The starting design was a 70-residue minibinder that laid two helices, and the loop between them, against a largely helical surface of a DUF86 domain-containing protein from Hyphomicrobiales. All structures and binding outcomes described here are computational estimates, and none has been measured.

Target sequence: MAREFRHALGDTLEAIAGIERATTGKSFEDYQSDWLLKHAVQRAIEIISEASRALPEDVKAIRPEVPWPQVRTIGNVLRHEYHGLSDRIIWGVVIDELPALKMAILVLNEKFGSP

Starting design: SSFYSKEEQRAMVKQEKSDYRMETINFAEAIEAAGEENGDKEGAESMLASLQESYVREMAEFNAKLAALQ

Structure prediction before any mutation:
Amino acid sequence: MAREFRHALGDTLEAIAGIERATTGKSFEDYQSDWLLKHAVQRAIEIISEASRALPEDVKAIRPEVPWPQVRTIGNVLRHEYHGLSDRIIWGVVIDELPALKMAILVLNEKFGSP
Amino acid sequence: SSFYSKEEQRAMVKQEKSDYRMETINFAEAIEAAGEENGDKEGAESMLASLQESYVREMAEFNAKLAALQ
């Protein structure tokens, strides 16, 4: 029970850390022009989205400020629309949304994560 | 800092604004399609609402930039 979704918390933190390492100090123009970085960021967001589906509703309810429906949906969007995805919108997720999600996941990981 | 004239800067901002509008329309369509395919109306509606709020905010910022460059 706790062990199953605990792994998902870890996967989420690892994916966020990977995005942070790859994007620190970069501008939108740097991101937009970097084919490999764009694909890596998109895949990492898919991992975050998939991991959120493993979280029980009562666990997600501890951090209700997170837009959990949007977190689960973005993975579906990325898988469905791999052509012509908006670099600016995805970059906005990285800059404006991931920090708050990271804080929420850290709190959940402290409460439920690996001993 | 910019090496472009105000006229050139305005043209660049107008192009960026136009691109953002089209990208937002395409992204909204992708959200709708993904919601339908996965049977997740709640997720799609939530994401569309958030996208609309961001769009209004970003368009206001583009318009403010254009006003500052006239």

On the binder's first helix, Glu16 and Tyr20 met target Arg88, Glu23 hydrogen-bonded to target Ser86, and Phe27 rested on target Val77 and Ile89. On the second, Met47 covered target Thr73 and Ile74, and Leu51 touched target Ile89. Each variant was made from, and compared with, the best design so far, called the template.

The first variant combined S46P and S54R. Ser46 had hydrogen-bonded to target Gln70, while Ser54 had no lasting partner. Predicted affinity rose, and this became the template. Pro46 leaned on Gln70, and Arg54 lay against target Gly92 and formed salt bridges with target Asp96 and Glu97. A long, positive side chain reaching an acidic patch is a plausible reason, though the edits were not tested separately.

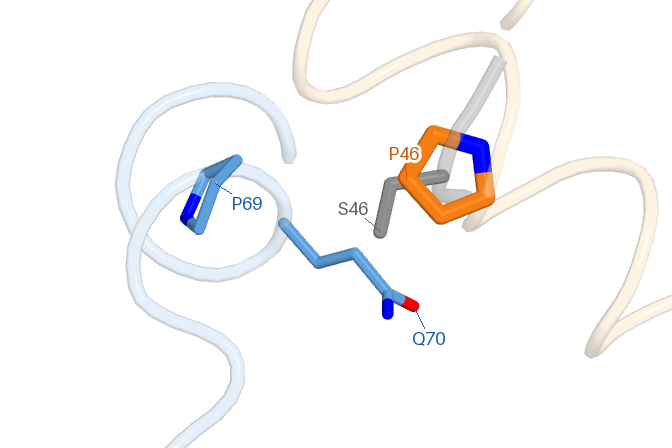
S46P beside target Pro69 and Gln70, with the old side chain in gray, the new one in orange and target residues in blue. Here and below, any dashes link polar atoms that lie close in one sampled model; the discussion ignores those that don't recur across predictions.

E16D and Y20Q changed two partners of target Arg88: Glu16 had formed a salt bridge with it, and Tyr20 had lain against it. The variant was predicted to bind far more weakly, and it could not be placed reliably on the target. Shortening the acid while removing the aromatic ring may have left Arg88 poorly held.

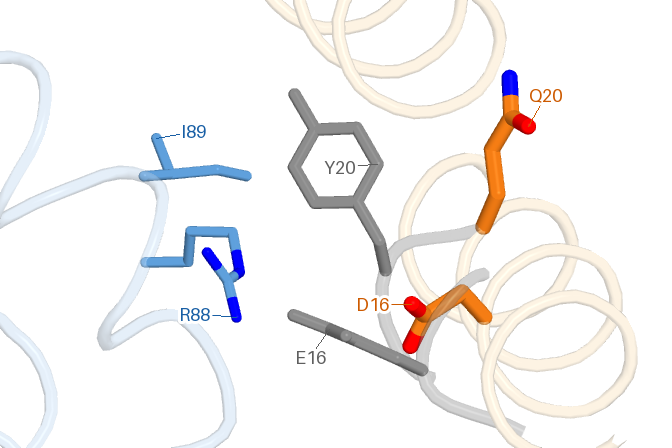
Y20Q and E16D, laid onto the template's pose, near target Arg88 and Ile89.

Next came E23N and M47F. Glu23 had touched target Leu85 and Ser86 and hydrogen-bonded to the backbone of target Arg88, while Met47 had nestled among target Gln70, Thr73, Ile74 and Val77. Predicted affinity fell sharply, with no dependable pose. Asparagine may have lacked the reach, or a rigid ring may have fitted badly where methionine could bend.

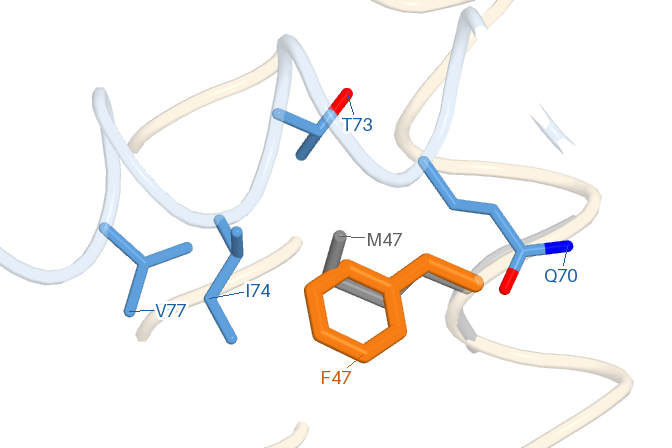
M47F among target Gln70, Thr73, Ile74 and Val77.

E16A was paired with N38L. Glu16 had bridged to target Arg88, and Asn38 had touched target Asn76 and hydrogen-bonded to target His80. The pair was predicted to be very damaging. The binding mode was uncertain, but neither new side chain can make polar bonds, so both ends of the first helix's contact surface may have loosened.

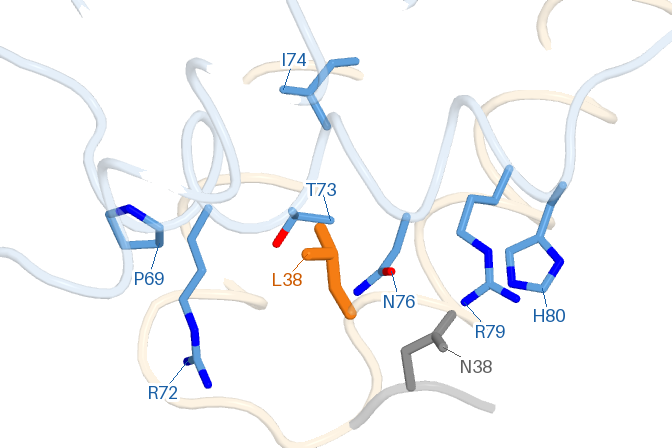
N38L, superimposed on the template's pose, near target Thr73, Asn76 and His80.

In the second helix, G43A and R57Y altered two glancing contacts, Gly43 with target Pro69, Gln70 and Thr73, and Arg57 with target Asp96. Predicted affinity decreased. Ala43 sat more snugly against its neighbours and binder Glu42 gained a salt bridge to target Arg72, while Tyr57 found no stable partner. These contacts do not readily explain the decline, although losing a positive charge near Asp96 may have mattered.

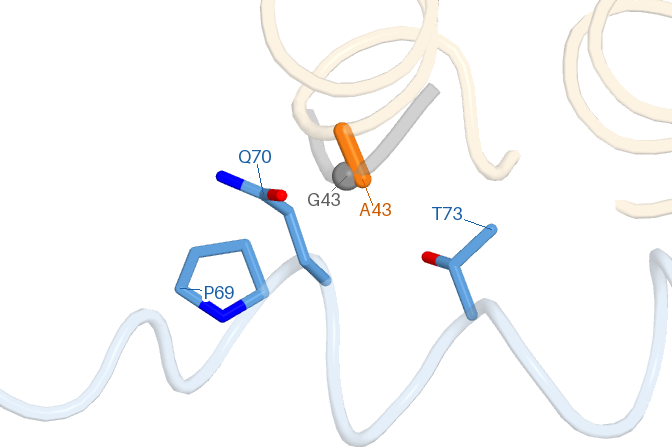
G43A facing target Pro69, Gln70 and Thr73.

E23Y and E42L replaced two glutamates, Glu23 beside target Leu85, Ser86 and Arg88, and Glu42 against target Pro69. They were predicted to diminish binding greatly, and no trustworthy complex emerged. One possibility is that the bulky tyrosine could not reproduce glutamate's polar fit against the target loop.

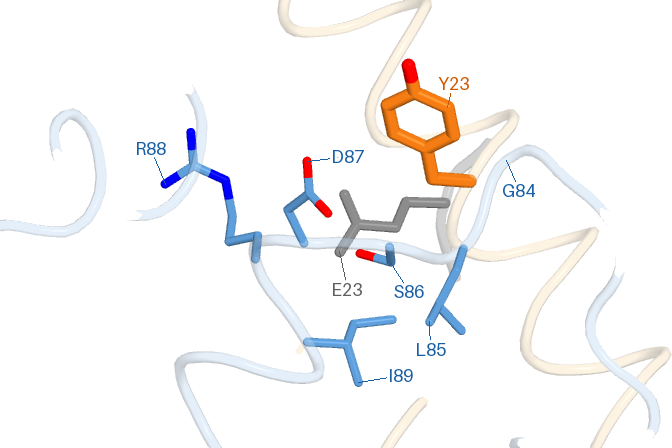
E23Y along the target stretch from Gly84 to Ile89.

P46S and R54T revisited Pro46, which lay on target Gln70, and Arg54, which engaged target Gly92, Asp96 and Glu97. This variant was predicted to bind more weakly. Ser46 recovered its hydrogen bonds to Gln70, but Thr54 made no sustained contact. The restored bonds apparently could not make up for the lost salt bridges, though proline's own contribution remained unknown.

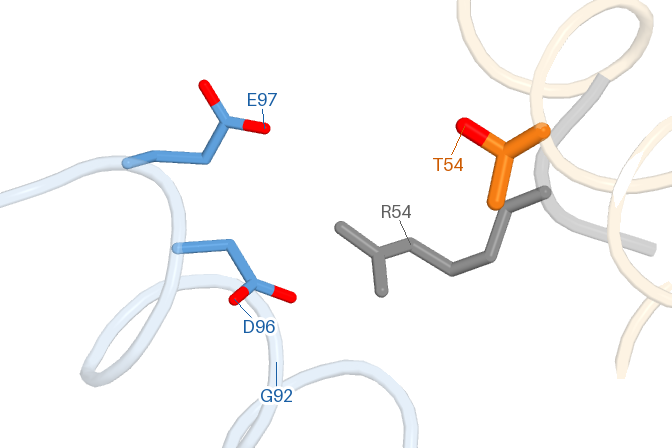
R54T opposite target Gly92, Asp96 and Glu97.

Another variant joined E23N to F27V. Glu23 had contacted target Leu85, Ser86 and Arg88, and Phe27 had covered target Val77, Ser86 and Ile89. Predicted affinity fell steeply. The binder shifted, leaving Asn23 just grazing Ser86 and Val27 on Leu85 and Ile89. Binder Tyr20 also left Arg88, and binder Arg54 lost its bridge to target Asp96. Shrinking these central side chains probably disturbed the seating of both helices.

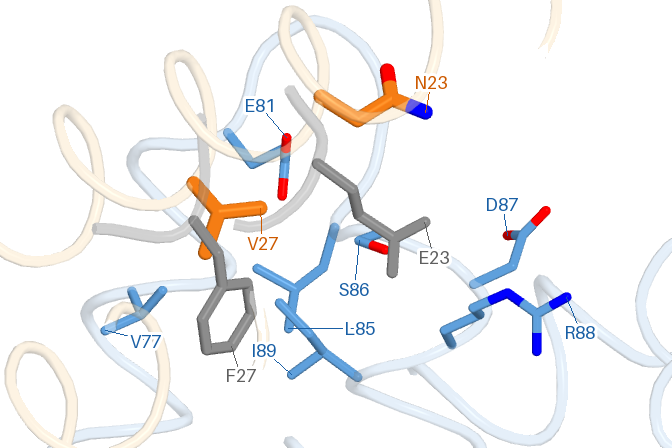
F27V and E23N with target Val77, Leu85, Ser86 and Ile89.

A30S and N38Q bracketed target His80. Ala30 had rested on it and on target Glu81, while Asn38 had hydrogen-bonded to it and touched target Asn76. The edits were predicted to be damaging. Gln38 kept the hydrogen bond, but Ser30 only skimmed the surface, and binder Asp40 lost a salt bridge to target Arg53. A hydroxyl may suit this spot less than a plain methyl, or the longer glutamine may have nudged the binder's loop.

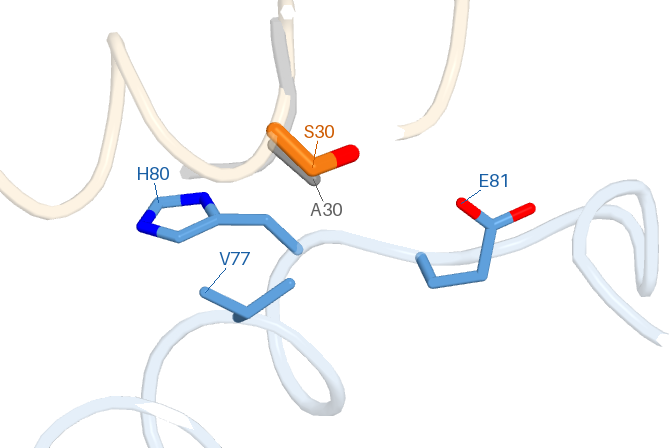
A30S next to target Val77, His80 and Glu81.

D40A and S50A followed. From the loop, Asp40 had bridged to target Arg53, touched target Thr73 and hydrogen-bonded to target Asn76, whereas Ser50 had merely brushed target Gln70. Predicted affinity decreased greatly, and the binder's placement became uncertain. Losing Asp40's polar network is the likelier cause, although S50A cannot be excluded.

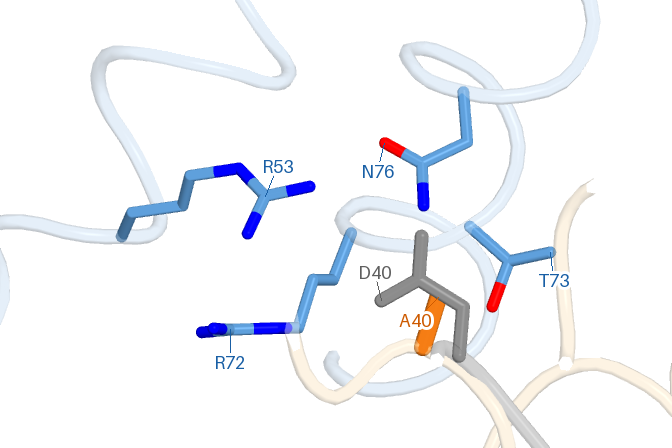
D40A amid target Arg53, Arg72, Thr73 and Asn76.

L51V and R54K changed Leu51, on target Ile89, and Arg54, on target Gly92, Asp96 and Glu97. Together they were predicted to diminish binding. Val51 no longer reached the target consistently, and Lys54 kept only the bridge to Asp96. Preserving hydrophobicity and charge was seemingly not enough: valine is shorter than leucine, and lysine lacks the broad guanidinium group with which arginine can span neighbouring acids.

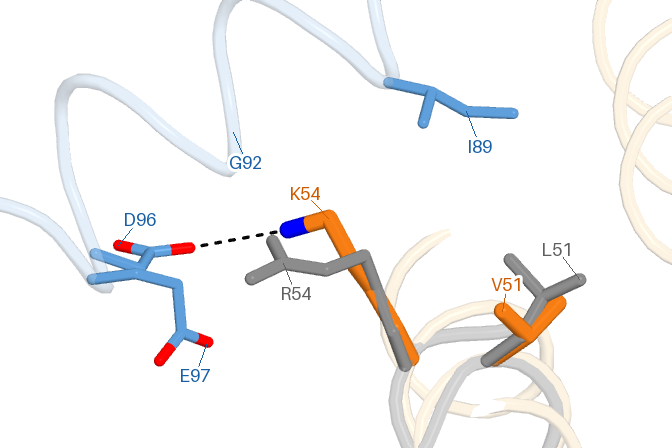
R54K and L51V near target Ile89, Gly92, Asp96 and Glu97.

With E23Q and R54E, the charges changed at Glu23, beside target Leu85, Ser86 and Arg88, and at Arg54, beside target Gly92, Asp96 and Glu97. Predicted affinity fell a long way. Gln23 retained only its contact with Ser86, and Glu54 hovered near target Arg88 and Ile89. Repulsion from the acidic patch probably contributed, so the effect of neutralizing Glu23 cannot be read separately.

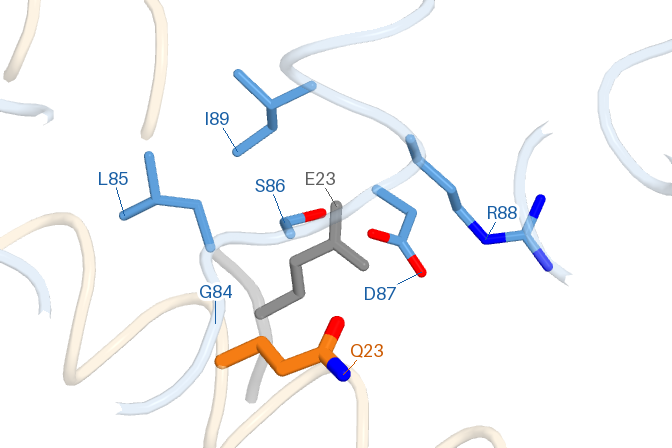
E23Q beside target Leu85, Ser86, Asp87 and Arg88.

E23V and A30M both lay in the first helix, where Glu23 had met target Leu85, Ser86 and Arg88, and Ala30 had met target His80 and Glu81. The resulting design was predicted to bind much more weakly and had no convincing pose. Valine's side chain cannot hydrogen-bond, and methionine may have been too large for alanine's space.

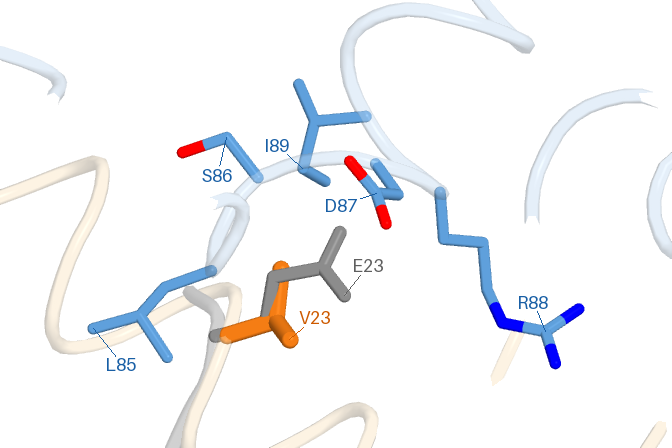
E23V with the target residues from Leu85 to Ile89.

F27N came with A33L. Phe27 had pressed against target Val77, Ser86 and Ile89, and Ala33 against target His80. These edits were predicted to be highly damaging. Leu33 still touched His80, but the binder moved, and Asn27 left Val77 and Ile89 to touch target Leu85 and hydrogen-bond to Ser86. The new polar bonds were probably poor compensation for uncovering a hydrophobic patch.

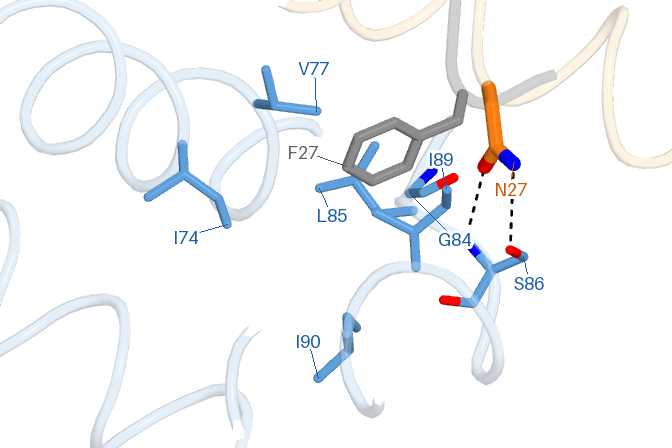
F27N among target Val77, Leu85, Ser86 and Ile89.

E23T and E42K replaced Glu23, the partner of target Leu85, Ser86 and Arg88, and Glu42, the partner of target Pro69. Predicted affinity decreased sharply. Thr23 hydrogen-bonded to the backbone of Leu85 and touched Ser86 and target Ile89, Lys42 scarcely reached Pro69, and binder Asp40 lost its bridge to target Arg53. Making the binder more positive near the target's arginines may have been unfavourable.

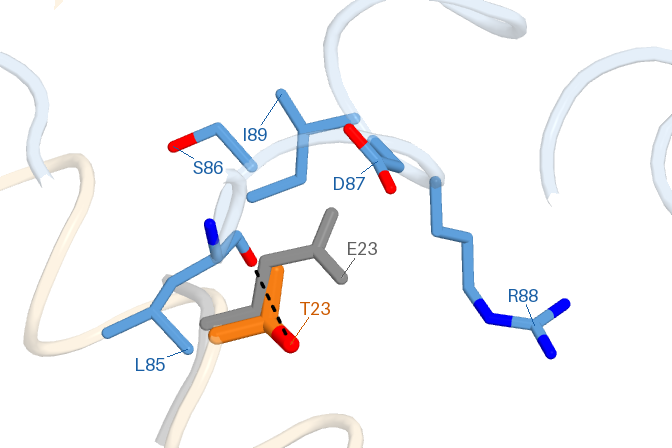
E23T near target Leu85, Ser86, Arg88 and Ile89.

M47L and L51Q edited the second helix, where Met47 had lain across target Gln70, Thr73, Ile74 and Val77, and Leu51 on target Ile89. The variant was predicted to bind more tightly and became the template. Leu47 kept methionine's partners except Val77, and Gln51 still touched Ile89. Nearby, binder Phe27 traded target Ser86 for target Ile74 and Leu85, and binder Glu23 moved its hydrogen bond to Ser86. The more compact leucine may have let the ring settle better, but neither edit can be credited alone.

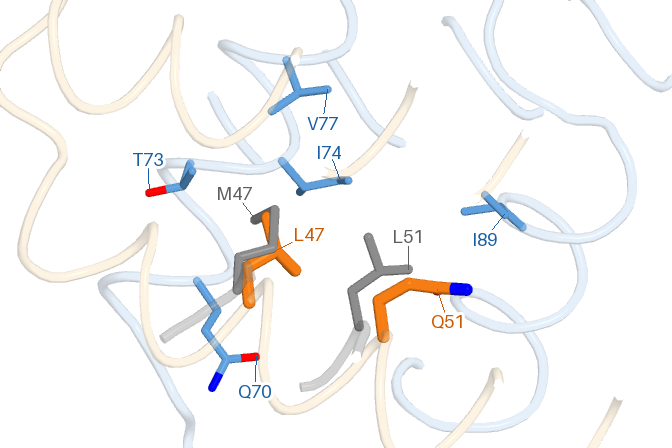
M47L and L51Q against target Gln70, Thr73, Ile74, Val77 and Ile89.

On this template, N38D and R57K changed Asn38, which hydrogen-bonded to target His80, and Arg57, which now bridged to target Asp96. They were predicted to diminish binding severely. Asp38 kept the hydrogen bond and touched target Asn76, but Lys57 lost the bridge, and binder Arg54 came away from target Val93. Lysine may again have served the acidic patch less well, or the new acid near binder Glu37 and Asp40 may have been costly.

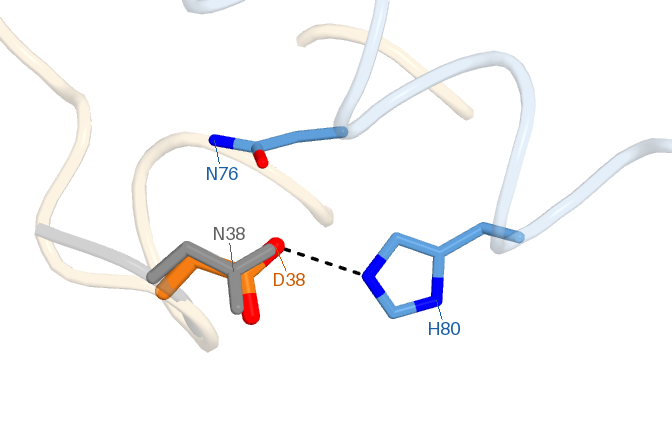
N38D beside target Asn76 and His80.

P46M was combined with N63D. Pro46 had sat on target Gln70, while Asn63 had no regular contact with the target. Predicted affinity increased, and both edits were carried forward. Met46 reached target Pro67 and Pro69, whereas Asp63 stayed unengaged. A flexible, nonpolar side chain lying over proline rings is a likely explanation, though an indirect effect of Asp63 remains possible.

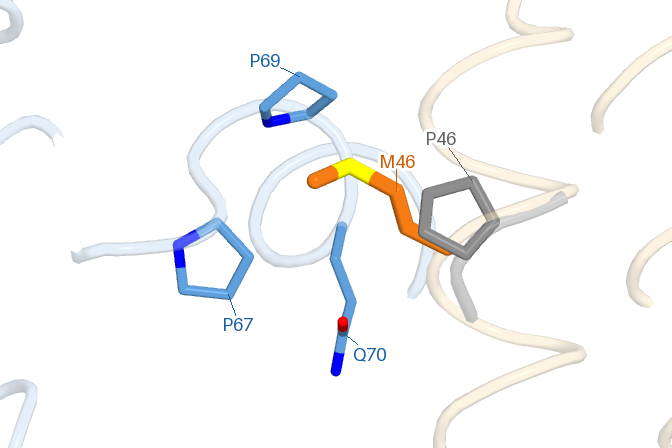
P46M with target Pro67, Pro69 and Gln70.

F27V and A30G altered Phe27, which covered target Val77, Leu85 and Ile89, and Ala30, which touched target Glu81. Predicted affinity fell greatly. Val27 missed Val77, Gly30 made no lasting contact, and binder Asp40, Arg54 and Phe62 each lost some packing, although binder Glu16 regained its bridge to target Arg88. The smaller residues probably left the interface underfilled, and glycine may also have destabilized the helix.

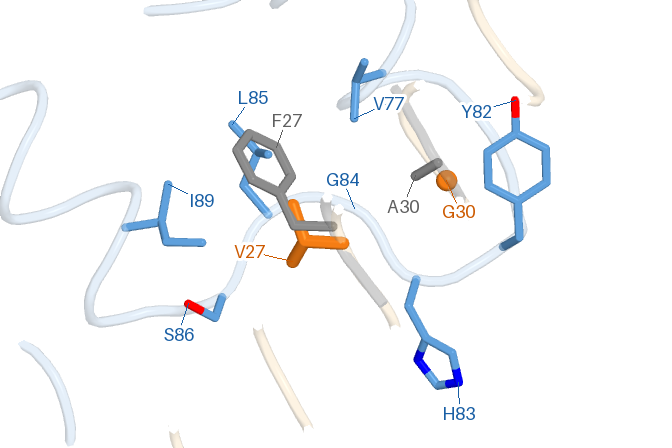
F27V and A30G near target Val77, Leu85, Ser86 and Ile89.

The best design overall was the template produced by P46M and N63D. It differed from the start by S46M, M47L, L51Q, S54R and N63D, and was predicted to bind far more tightly, with a confidently modelled interface.

Final design: SSFYSKEEQRAMVKQEKSDYRMETINFAEAIEAAGEENGDKEGAEMLLASQQERYVREMAEFDAKLAALQ

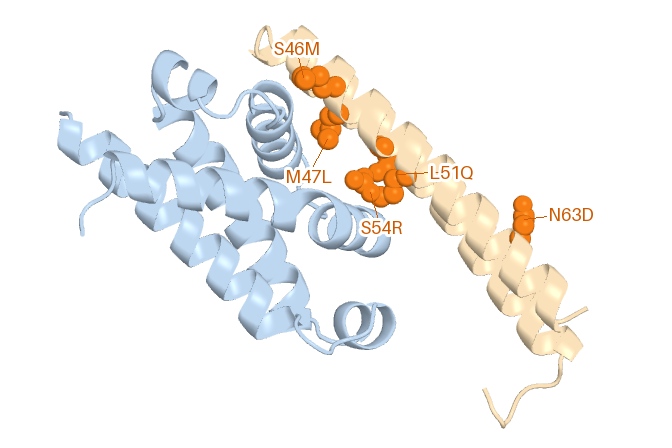
The whole final complex, with the target in pale blue, the binder in pale orange and the side chains that differ from the start as orange spheres.

Because edits always came in pairs, the preference at any one position is an inference. The predictions favoured a well-filled hydrophobic centre, with binder Phe27 over target Val77, Leu85 and Ile89, binder Leu47 on target Thr73 and Ile74, and alanine at binder position 30. At the edges, they favoured a long nonpolar side chain at binder position 46 for target Pro67 and Pro69, and arginines at binder positions 54 and 57 for the acidic patch of target Asp96 and Glu97. Binder position 51 seemed to need enough length to reach target Ile89, which both leucine and glutamine supplied.

The best-predicted designs also kept binder Tyr20 against target Arg88, binder Glu23 at target Ser86, and binder Asn38 and Asp40 around target Asn76. The predictions argued against shrinking Phe27, enlarging position 47 to an aromatic ring, altering Ala30, or exchanging either arginine, even for lysine. They also argued against disturbing the polar contacts, since every variant that replaced binder Glu23, Asn38 or Asp40 was predicted to bind more weakly.